The target is an ester cyclase from Rhodospirillales.

Target sequence: MALLRATKAKSREGSVSDQTESHKALIRAHYEATINHFDPAKIDAQVAPDFVDHGSPGEAVRGPTGVKSQIASLHAAFPDLHVVVVDMIAEGDRVAVRSRFRGTHRGPFRGITPTGARIDVTGTFFWAIERGRIKERWGLLDTQCLLRQLGVP

Starting minibinder: MARTKEMDVTIDGETRRVWVTELPFKVDGRPPVVAQDAEGRAVFLDRTALDDPDLAAKVEAAVEASR

This is the structural model for those sequences.
């Protein structure tokens, strides 16, 4: 006698697809809370306490406090800073984003006093998500393009 | 909307140029205020406005606390 109850195997598409879309939504909301606006409460909810940005060794950003400090620096340097997500793909706990940043250089930035120059640069970033929070980030802005736009050799 | 004030402050006995900016957002009903050095490193100034008569002292204190 076969006692095989066809309990539907837990659908991977239901679990994986919902997580992938949830991860994309989290990263979009994070760009809104950090770049297009500044919302410390949302940053605290989105970012893991042990978050690490692996940008550069001298610029290690940790936790929601580090994110808020980094973002405050950017907004002071470029008060009209705005980001558009150009491409976004996700698989598992990873999200990869190609984004485009625009703004006007009105404050000090990396040893460069305000130039008044407009910037329009691409950034490419990988994000790791754990338990619904942003855990790690890797990536770079197109620094060569940025420095050229600011008039720096 | 963002407003920035340049000023000199004393850090470790040396005069340093800082840029103090009210960010163009409201948090708890007021714009966050940050002070930056020439490298762009920022510290938040608690309960501060650009017209605060003690602005320089508050920048110096915030830098000290940030270590």
């Amino acid at each position: 006698m076969a006692l095989l109850r066809a309990t539907k195997a837990k659908s991977r598409e239901g679990s994986v697809s919902d997580q992938t879309e949830s991860h994309k939504a989290l990263i979009r909301a994070h760009y809104e809370a950090t770049i297009n606006h500044f919302d410390p409460a949302k940053i605290d909810a989105q970012v893991a306490p042990d978050f690490v940005d692996h940008g550069s060794p001298g610029e290690a950003v940790r936790g929601p406090t580090g994110v808020k400090s980094q973002i405050a620096s950017l907004h002071a340097a470029f008060p009209d800073l705005h980001v558009v997500v150009v491409d976004m793909i996700a698989e598992g706990d990873r999200v990869a984003v190609r984004s485009r940043f625009r703004g006007t250089h009105r404050g000090p930035f990396r040893g460069i006093t305000p130039t008044g120059a407009r910037i329009d640069v691409t950034g490419t970033f990988f994000w790791a998500i754990e338990r619904g929070r942003i855990k790690e980030r890797w990536g770079l802005l197109d620094t060569q393009c940025l420095l050229r736009q600011l008039g720096v050799p | 909307m963002a407003r920035t004030k340049e000023m000199d402050v004393t850090i470790d006995g040396e005069t340093r140029r800082v840029w103090v900016t009210e960010l163009p957002f409201k948090v708890d009903g007021r714009p966050p205020v940050v002070a930056q050095d020439a490298e762009g490193r920022a510290v938040f100034l608690d309960r501060t406005a650009l017209d605060d008569p003690d602005l320089a002292a508050k920048v110096e204190a915030a830098v000290e606390a940030s270590r």

All structures and outcomes here are model predictions, untested by experiment.

What does Val34Phe do in the binder's third strand?

Prediction: Predicted affinity is much lower. The valine only grazes target Ala72 and Ala76, and with phenylalanine the binder cannot be placed reliably. Despite its light contact, this position may need a particular shape.

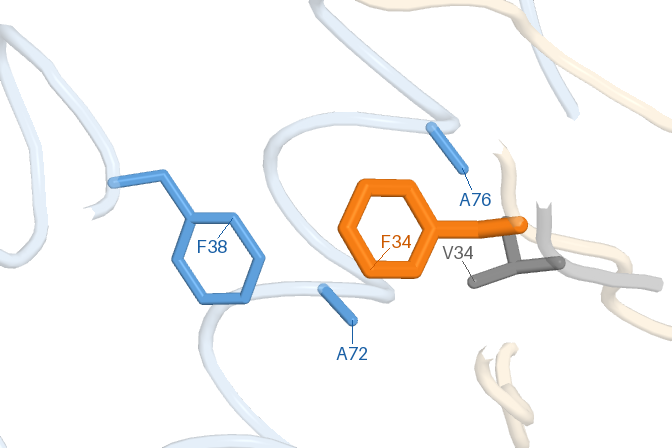
Val34Phe near target Phe38, Ala72 and Ala76, with the old side chain gray, the new one orange and target residues blue. Each close-up shows one of several predicted models, with close polar atoms joined by dashes; the text counts only contacts that most of the models share.

How does Phe44Met fare in the fourth strand?

Prediction: The change is predicted to be beneficial. Methionine keeps the ring's contacts with target Phe38 and Ala72 but leaves Lys68, while binder Gln36 gains a hydrogen bond to the backbone of target Pro108. A flexible hydrophobic chain may settle more easily here. This mutant becomes the baseline.

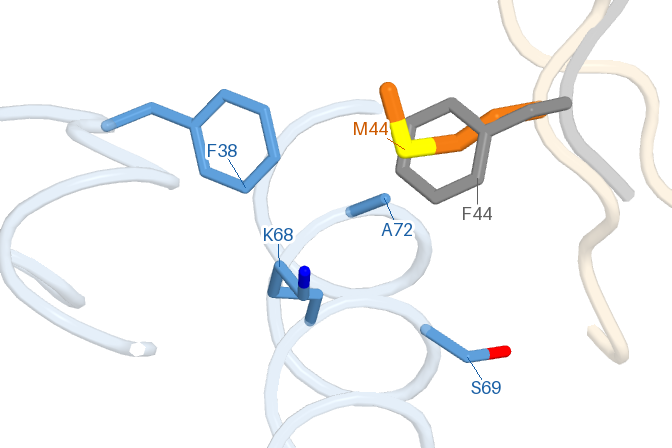
Phe44Met beside target Phe38, Lys68, Ser69 and Ala72.

What about Ala2Ile/Ala42Ser?

Prediction: The pair is predicted to be strongly deleterious. In the baseline, loop residue Ala2 rests on target Pro79, and fourth-strand Ala42 on target Ser73. The mutant has no dependable binding pose, so there are no new contacts to explain the loss.

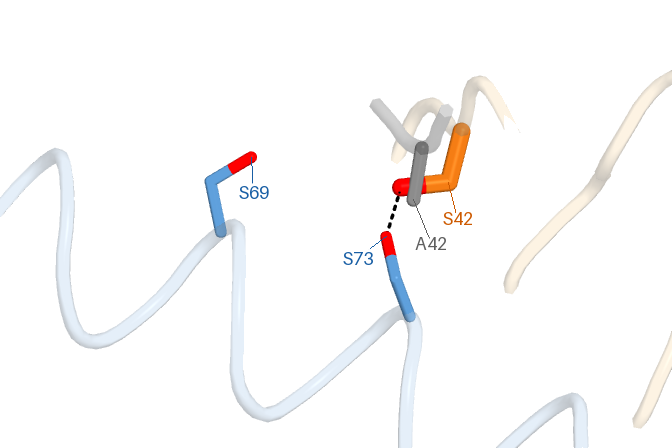
Ala42Ser with target Ser69 and Ser73.

What happens with Pro24Ile/Gln36His?

Prediction: Predicted affinity is far lower. Binder Pro24 normally touches target Pro79, while binder Gln36 hydrogen-bonds to the target backbone at Ser73 and Pro108. No convincing complex emerges for the mutant. Histidine may not reproduce glutamine's reach, though losing the rigid loop proline could matter too.

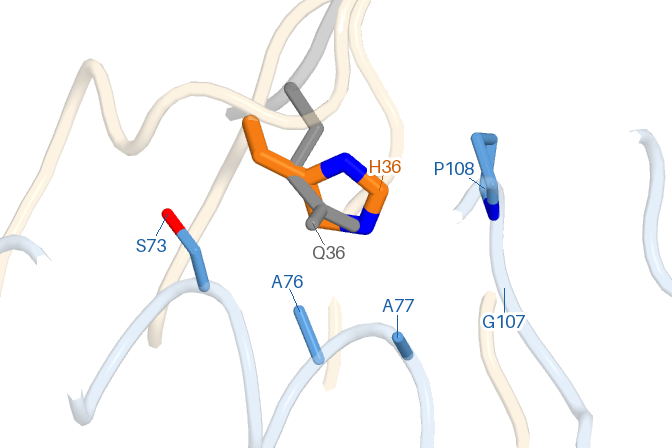
Gln36His among target Ser73, Ala76, Ala77, Gly107 and Pro108.

How does the binder respond to Pro32Val/Val34Ala?

Prediction: Together these are predicted to be highly deleterious. Loop position 32 loses its hold on target Phe38, although the new Ala34 packs against target Ala76. Binder Thr21 and Leu23 both trade target Ala76 for Pro79, suggesting that the disturbance spreads to neighbouring residues.

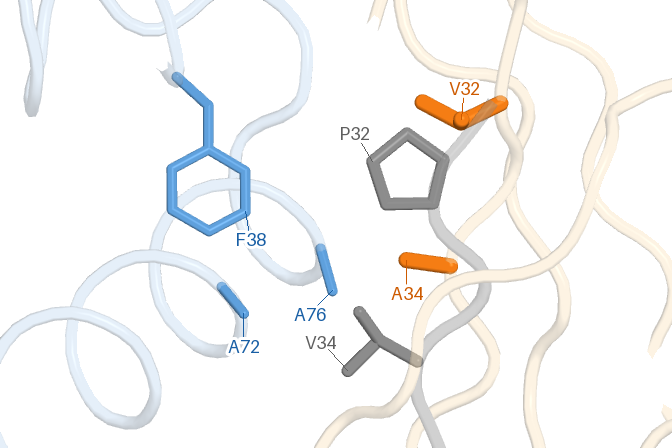
Pro32Val/Val34Ala near target Phe38, Ala72 and Ala76.

What is the effect of Met1Ala/Met44Arg?

Prediction: This mutant's predicted affinity is lower. Binder Met1 only brushes target Arg106, whereas Met44 lies against target Phe38 and Ala72. Neither replacement makes steady contact, and binder Ala42 leaves target Ser73. A charge probably suits that nonpolar patch poorly, but the two changes are not tested separately.

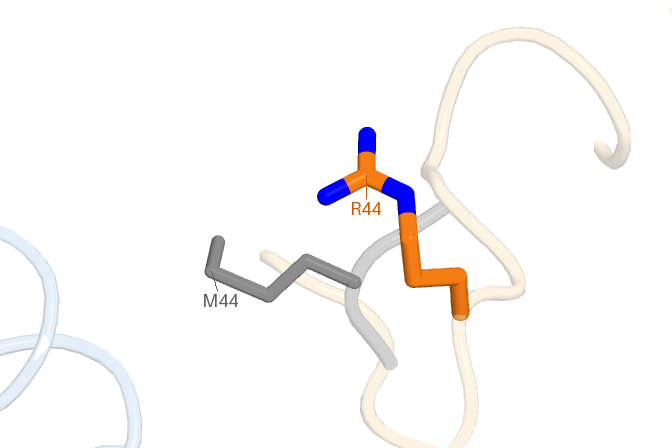
Met44Arg, with the old binder laid onto the new pose.

And Leu23His/Glu39Tyr/Gly40Met?

Prediction: The trio is predicted to be strongly deleterious. Baseline Leu23 sits against target Phe38, His75 and Ala76, Glu39 shares a backbone hydrogen bond with target Arg110, and Gly40 skims target Ser73 and Pro108. The mutant's placement is uncertain. Polarity at 23 or bulk at 39 and 40 could be responsible.

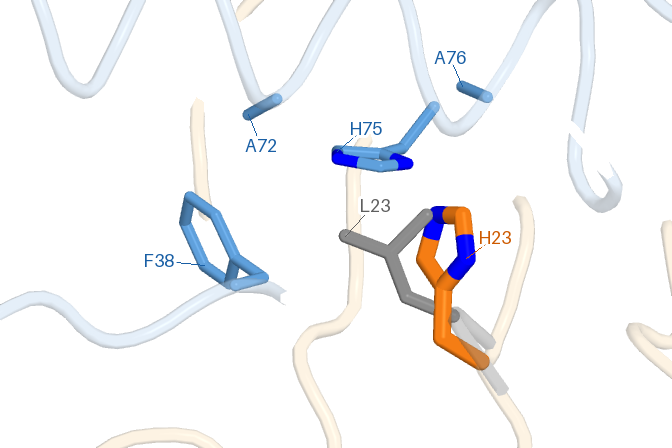
Leu23His laid onto the earlier pose, with target Phe38, Ala72, His75 and Ala76.

What comes of Ala2Ile/Thr21Ser/Ala42Ser?

Prediction: Predicted affinity is much higher, making this the new baseline. The binder shifts, and Ile2 now meets target Pro79 and Gly107 while forming a backbone hydrogen bond with Arg106. Binder Ser42 hydrogen-bonds to the target backbone at Ser69 and Gln70. Binder Met1, Thr4 and Trp19 gain loop contacts, although Gln36 loses its bond to target Ser73.

Ala2Ile/Ala42Ser alone is predicted to be deleterious on the same baseline, so Thr21Ser makes the difference in this combination. Threonine presses on target Ala76, which serine hardly touches. Removing its methyl group may let the binder move to where the other changes help.

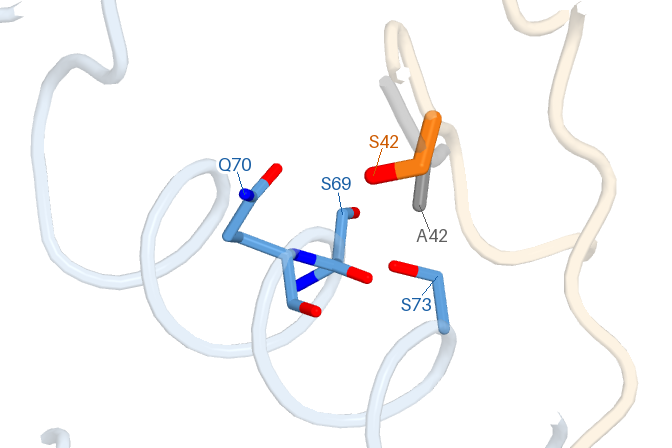
Ala42Ser near target Ser69, Gln70 and Ser73, with the old binder laid onto the new pose.

What does Leu23Ser do?

Prediction: It is predicted to be deleterious. This loop leucine covers Ala72, His75 and Ala76 on the target helix. Serine keeps only Ala72, adding a hydrogen bond to its backbone, and binder Met44 loses target Phe38. The new bond apparently does not repay the lost packing.

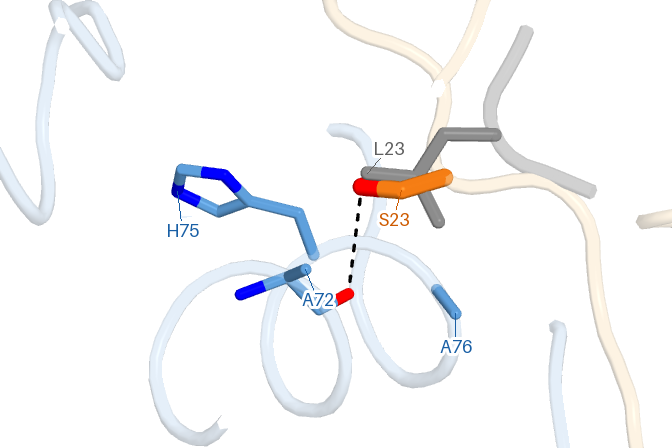
Leu23Ser facing target Ala72, His75 and Ala76.

How does Trp19Tyr/Arg30Lys/Met44Val compare?

Prediction: The combination is predicted to be neutral, and the baseline stays. Tyrosine meets target Pro108 and Gly111 as tryptophan does, and position 30 makes no lasting contact either way. Valine retains the packing and backbone hydrogen bond with target Ser69 but gives up Phe38, Lys68 and Ala72, so methionine's reach seems dispensable in this setting.

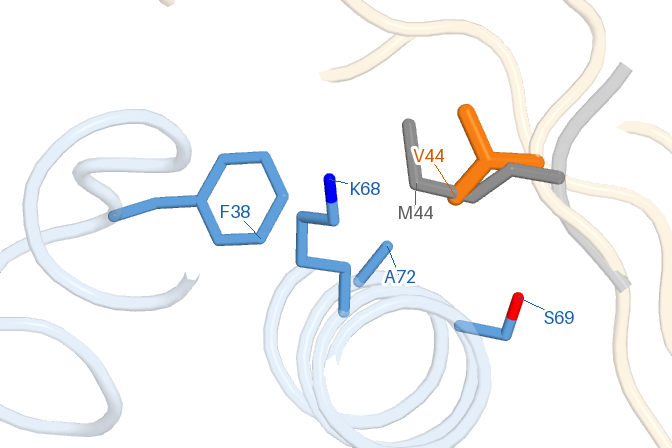
Met44Val alongside target Phe38, Lys68, Ser69 and Ala72.

What follows from Ser21Arg/Leu23Phe/Arg41Leu?

Prediction: Predicted affinity is sharply lower, with no reliable pose. Binder Arg41 has no steady target partner, but Ser21 and Leu23 both lie by target Ala76. Enlarging them may crowd the helix.

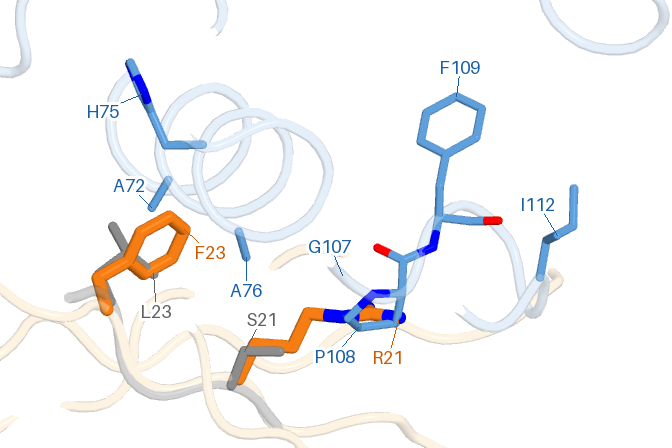
Ser21Arg/Leu23Phe laid onto the earlier pose, with target residues including Ala72, His75, Ala76 and Pro108.

What about Ser21Leu/Phe25Val/Val27Tyr?

Prediction: These changes are predicted to be highly deleterious. Val25 keeps target Phe38 and adds His75, but Tyr27 loses valine's contacts with target Phe38 and Pro40, and Leu21 finds no stable partner. The binder shifts, separating Ile2 from target Pro79 and Arg106. Bulk at 21 or 27 may be the cause.

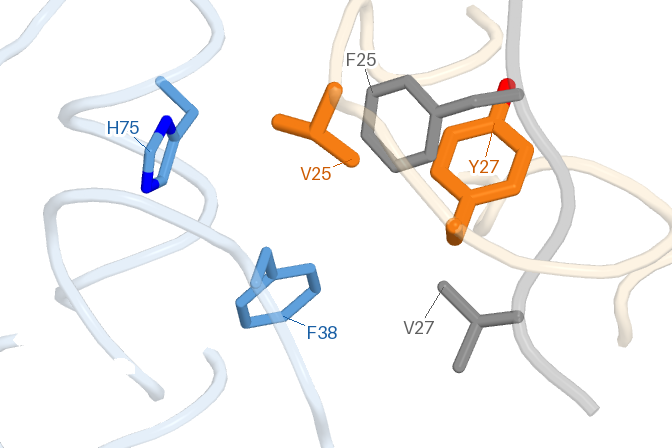
Phe25Val/Val27Tyr near target Phe38 and His75, with the old binder laid onto the new pose.

Where does Gln36Leu/Glu39Lys lead?

Prediction: To lower predicted affinity. Gln36 packs against target Ser73 and Pro108 and hydrogen-bonds to the latter's backbone. Leucine's side chain cannot make that bond and touches target Phe109 instead. Lys39 also loses glutamate's faint contacts with target Glu59 and Arg110, though the missing amide seems the likelier cost.

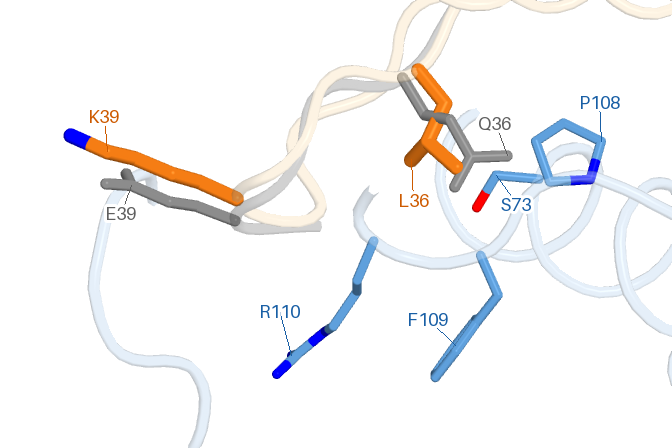
Gln36Leu/Glu39Lys with target Ser73, Pro108, Phe109 and Arg110.

How does Phe25Trp/Gln36Phe fare?

Prediction: Its predicted affinity is much lower. Trp25 keeps target Phe38 and adds His75, while Phe36 lies against target Ser73, Ala76 and Pro108. However, the hydrogen bond from binder 36 disappears, as does the one between Ile2 and target Arg106. Extra aromatic surface appears to be a poor substitute.

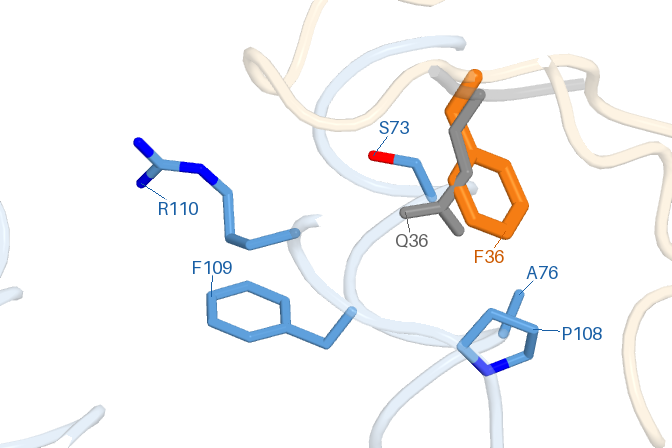
Gln36Phe among target Ser73, Ala76, Pro108, Phe109 and Arg110.

What happens with Val27Phe/Gly40Tyr?

Prediction: The pair is predicted to be strongly deleterious. Phe27 retains target Phe38 and Pro40, and Tyr40 reaches target Leu74, Phe109 and Arg110, where glycine only grazes Arg110. Yet binder Met1 loses contacts and Ile2 loses its backbone bond, so the added bulk may loosen the N-terminus.

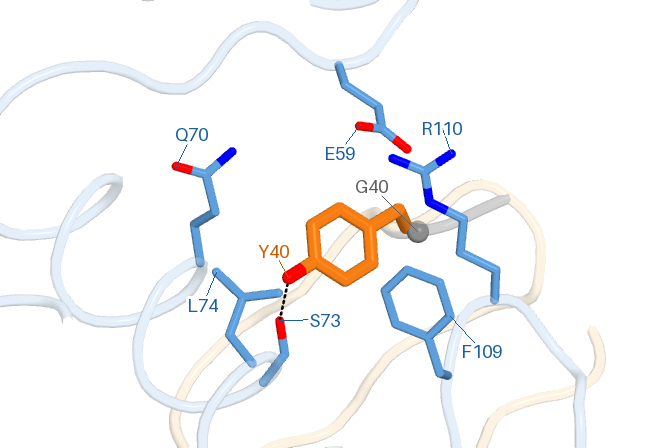
Gly40Tyr with target residues including Leu74, Phe109 and Arg110.

And Trp19Gln/Val34Tyr/Val43Ala?

Prediction: Predicted affinity is far lower. Baseline Trp19 covers target Pro108 and Gly111, Val34 meets target Ala72 and Ser73, and Val43 brushes target Ser69. The mutant yields no trustworthy complex, perhaps through losing the ring at 19 or adding one at 34.

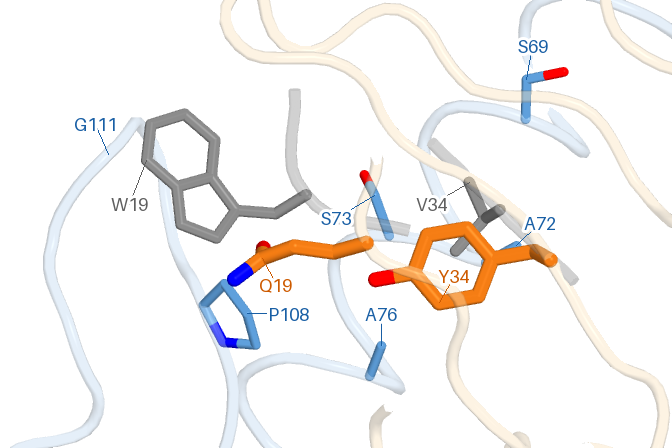
Trp19Gln/Val34Tyr with target residues including Ala72, Ser73, Pro108 and Gly111.

What is the effect of Val34Leu?

Prediction: The change is predicted to be highly deleterious. Leucine touches target Ala72 and Ser73 just as valine does, but its neighbours suffer. Binder Gln36 leaves target Ser73, while Ser42 and Met44 lose hydrogen bonds to target Gln70 and Ser69, respectively. Valine's compact shape seems to let these strands sit close to the helix.

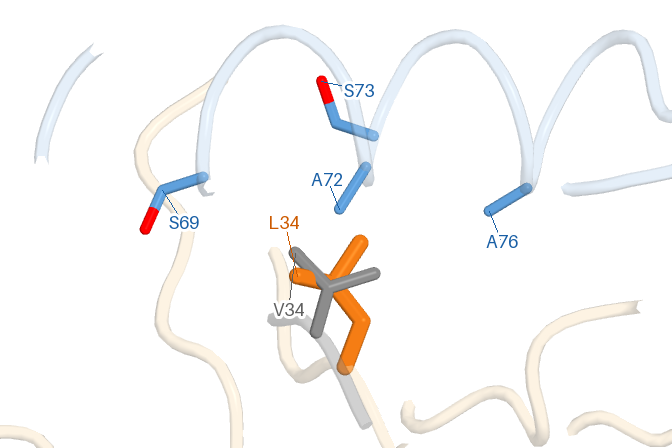
Val34Leu facing target Ser69, Ala72, Ser73 and Ala76.

What does Arg30Lys/Ala49Asp do?

Prediction: Predicted affinity is higher, and both changes are kept. Neither loop position contacts the target steadily before or after, so the contacts do not explain the gain.

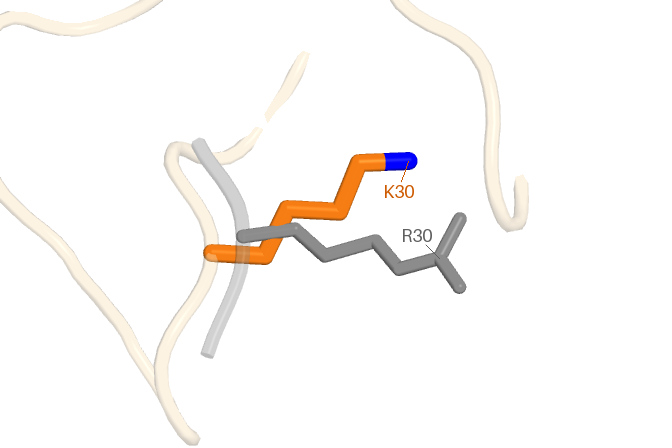
A close-up of Arg30Lys in the binder.

This mutant is the best design overall, with much higher predicted affinity than the start. It carries Ala2Ile/Thr21Ser/Arg30Lys/Ala42Ser/Phe44Met/Ala49Asp.

Final sequence: MIRTKEMDVTIDGETRRVWVSELPFKVDGKPPVVAQDAEGRSVMLDRTDLDDPDLAAKVEAAVEASR

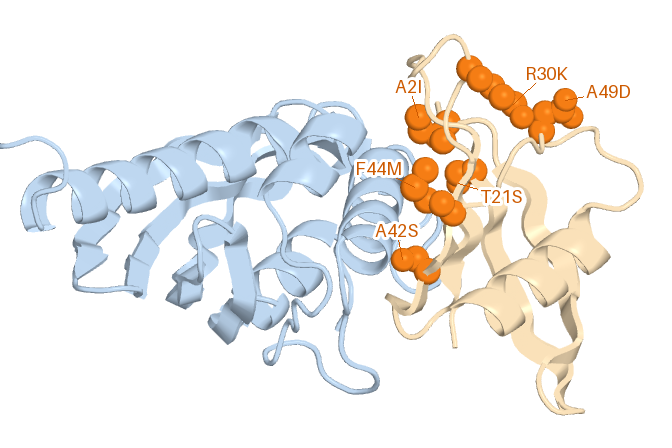
The final complex, with the target pale blue, the binder pale orange and side chains that differ from the start as orange spheres.

For this target, the predictions favor closely fitted hydrophobic packing combined with hydrogen bonds to the target's backbone. Binder Leu23 and Val34 cover the helix around target Ala72, while binder Phe25, Val27, Pro32 and Met44 gather around target Phe38. Binder Ile2, Thr4 and Trp19 engage the target loop from Arg106 to Gly111. Tyrosine at 19 and valine at 44 are tolerated in combination.

The favored polar residues are binder Gln36, which ends up bonded to the backbone of target Pro108 and Arg110, and Ser42, bonded to that of target Ser69 and Gln70. The Ile2 and Ser42 pair is favored only once the small Ser21 accompanies it.

The predictions argue most directly against enlarging binder Val34 or replacing Leu23 with serine. Combined changes also caution against replacing Gln36, placing arginine at 44, or adding bulk at 21, 27 or 40, since a larger side chain can gain contacts locally while costing hydrogen bonds elsewhere.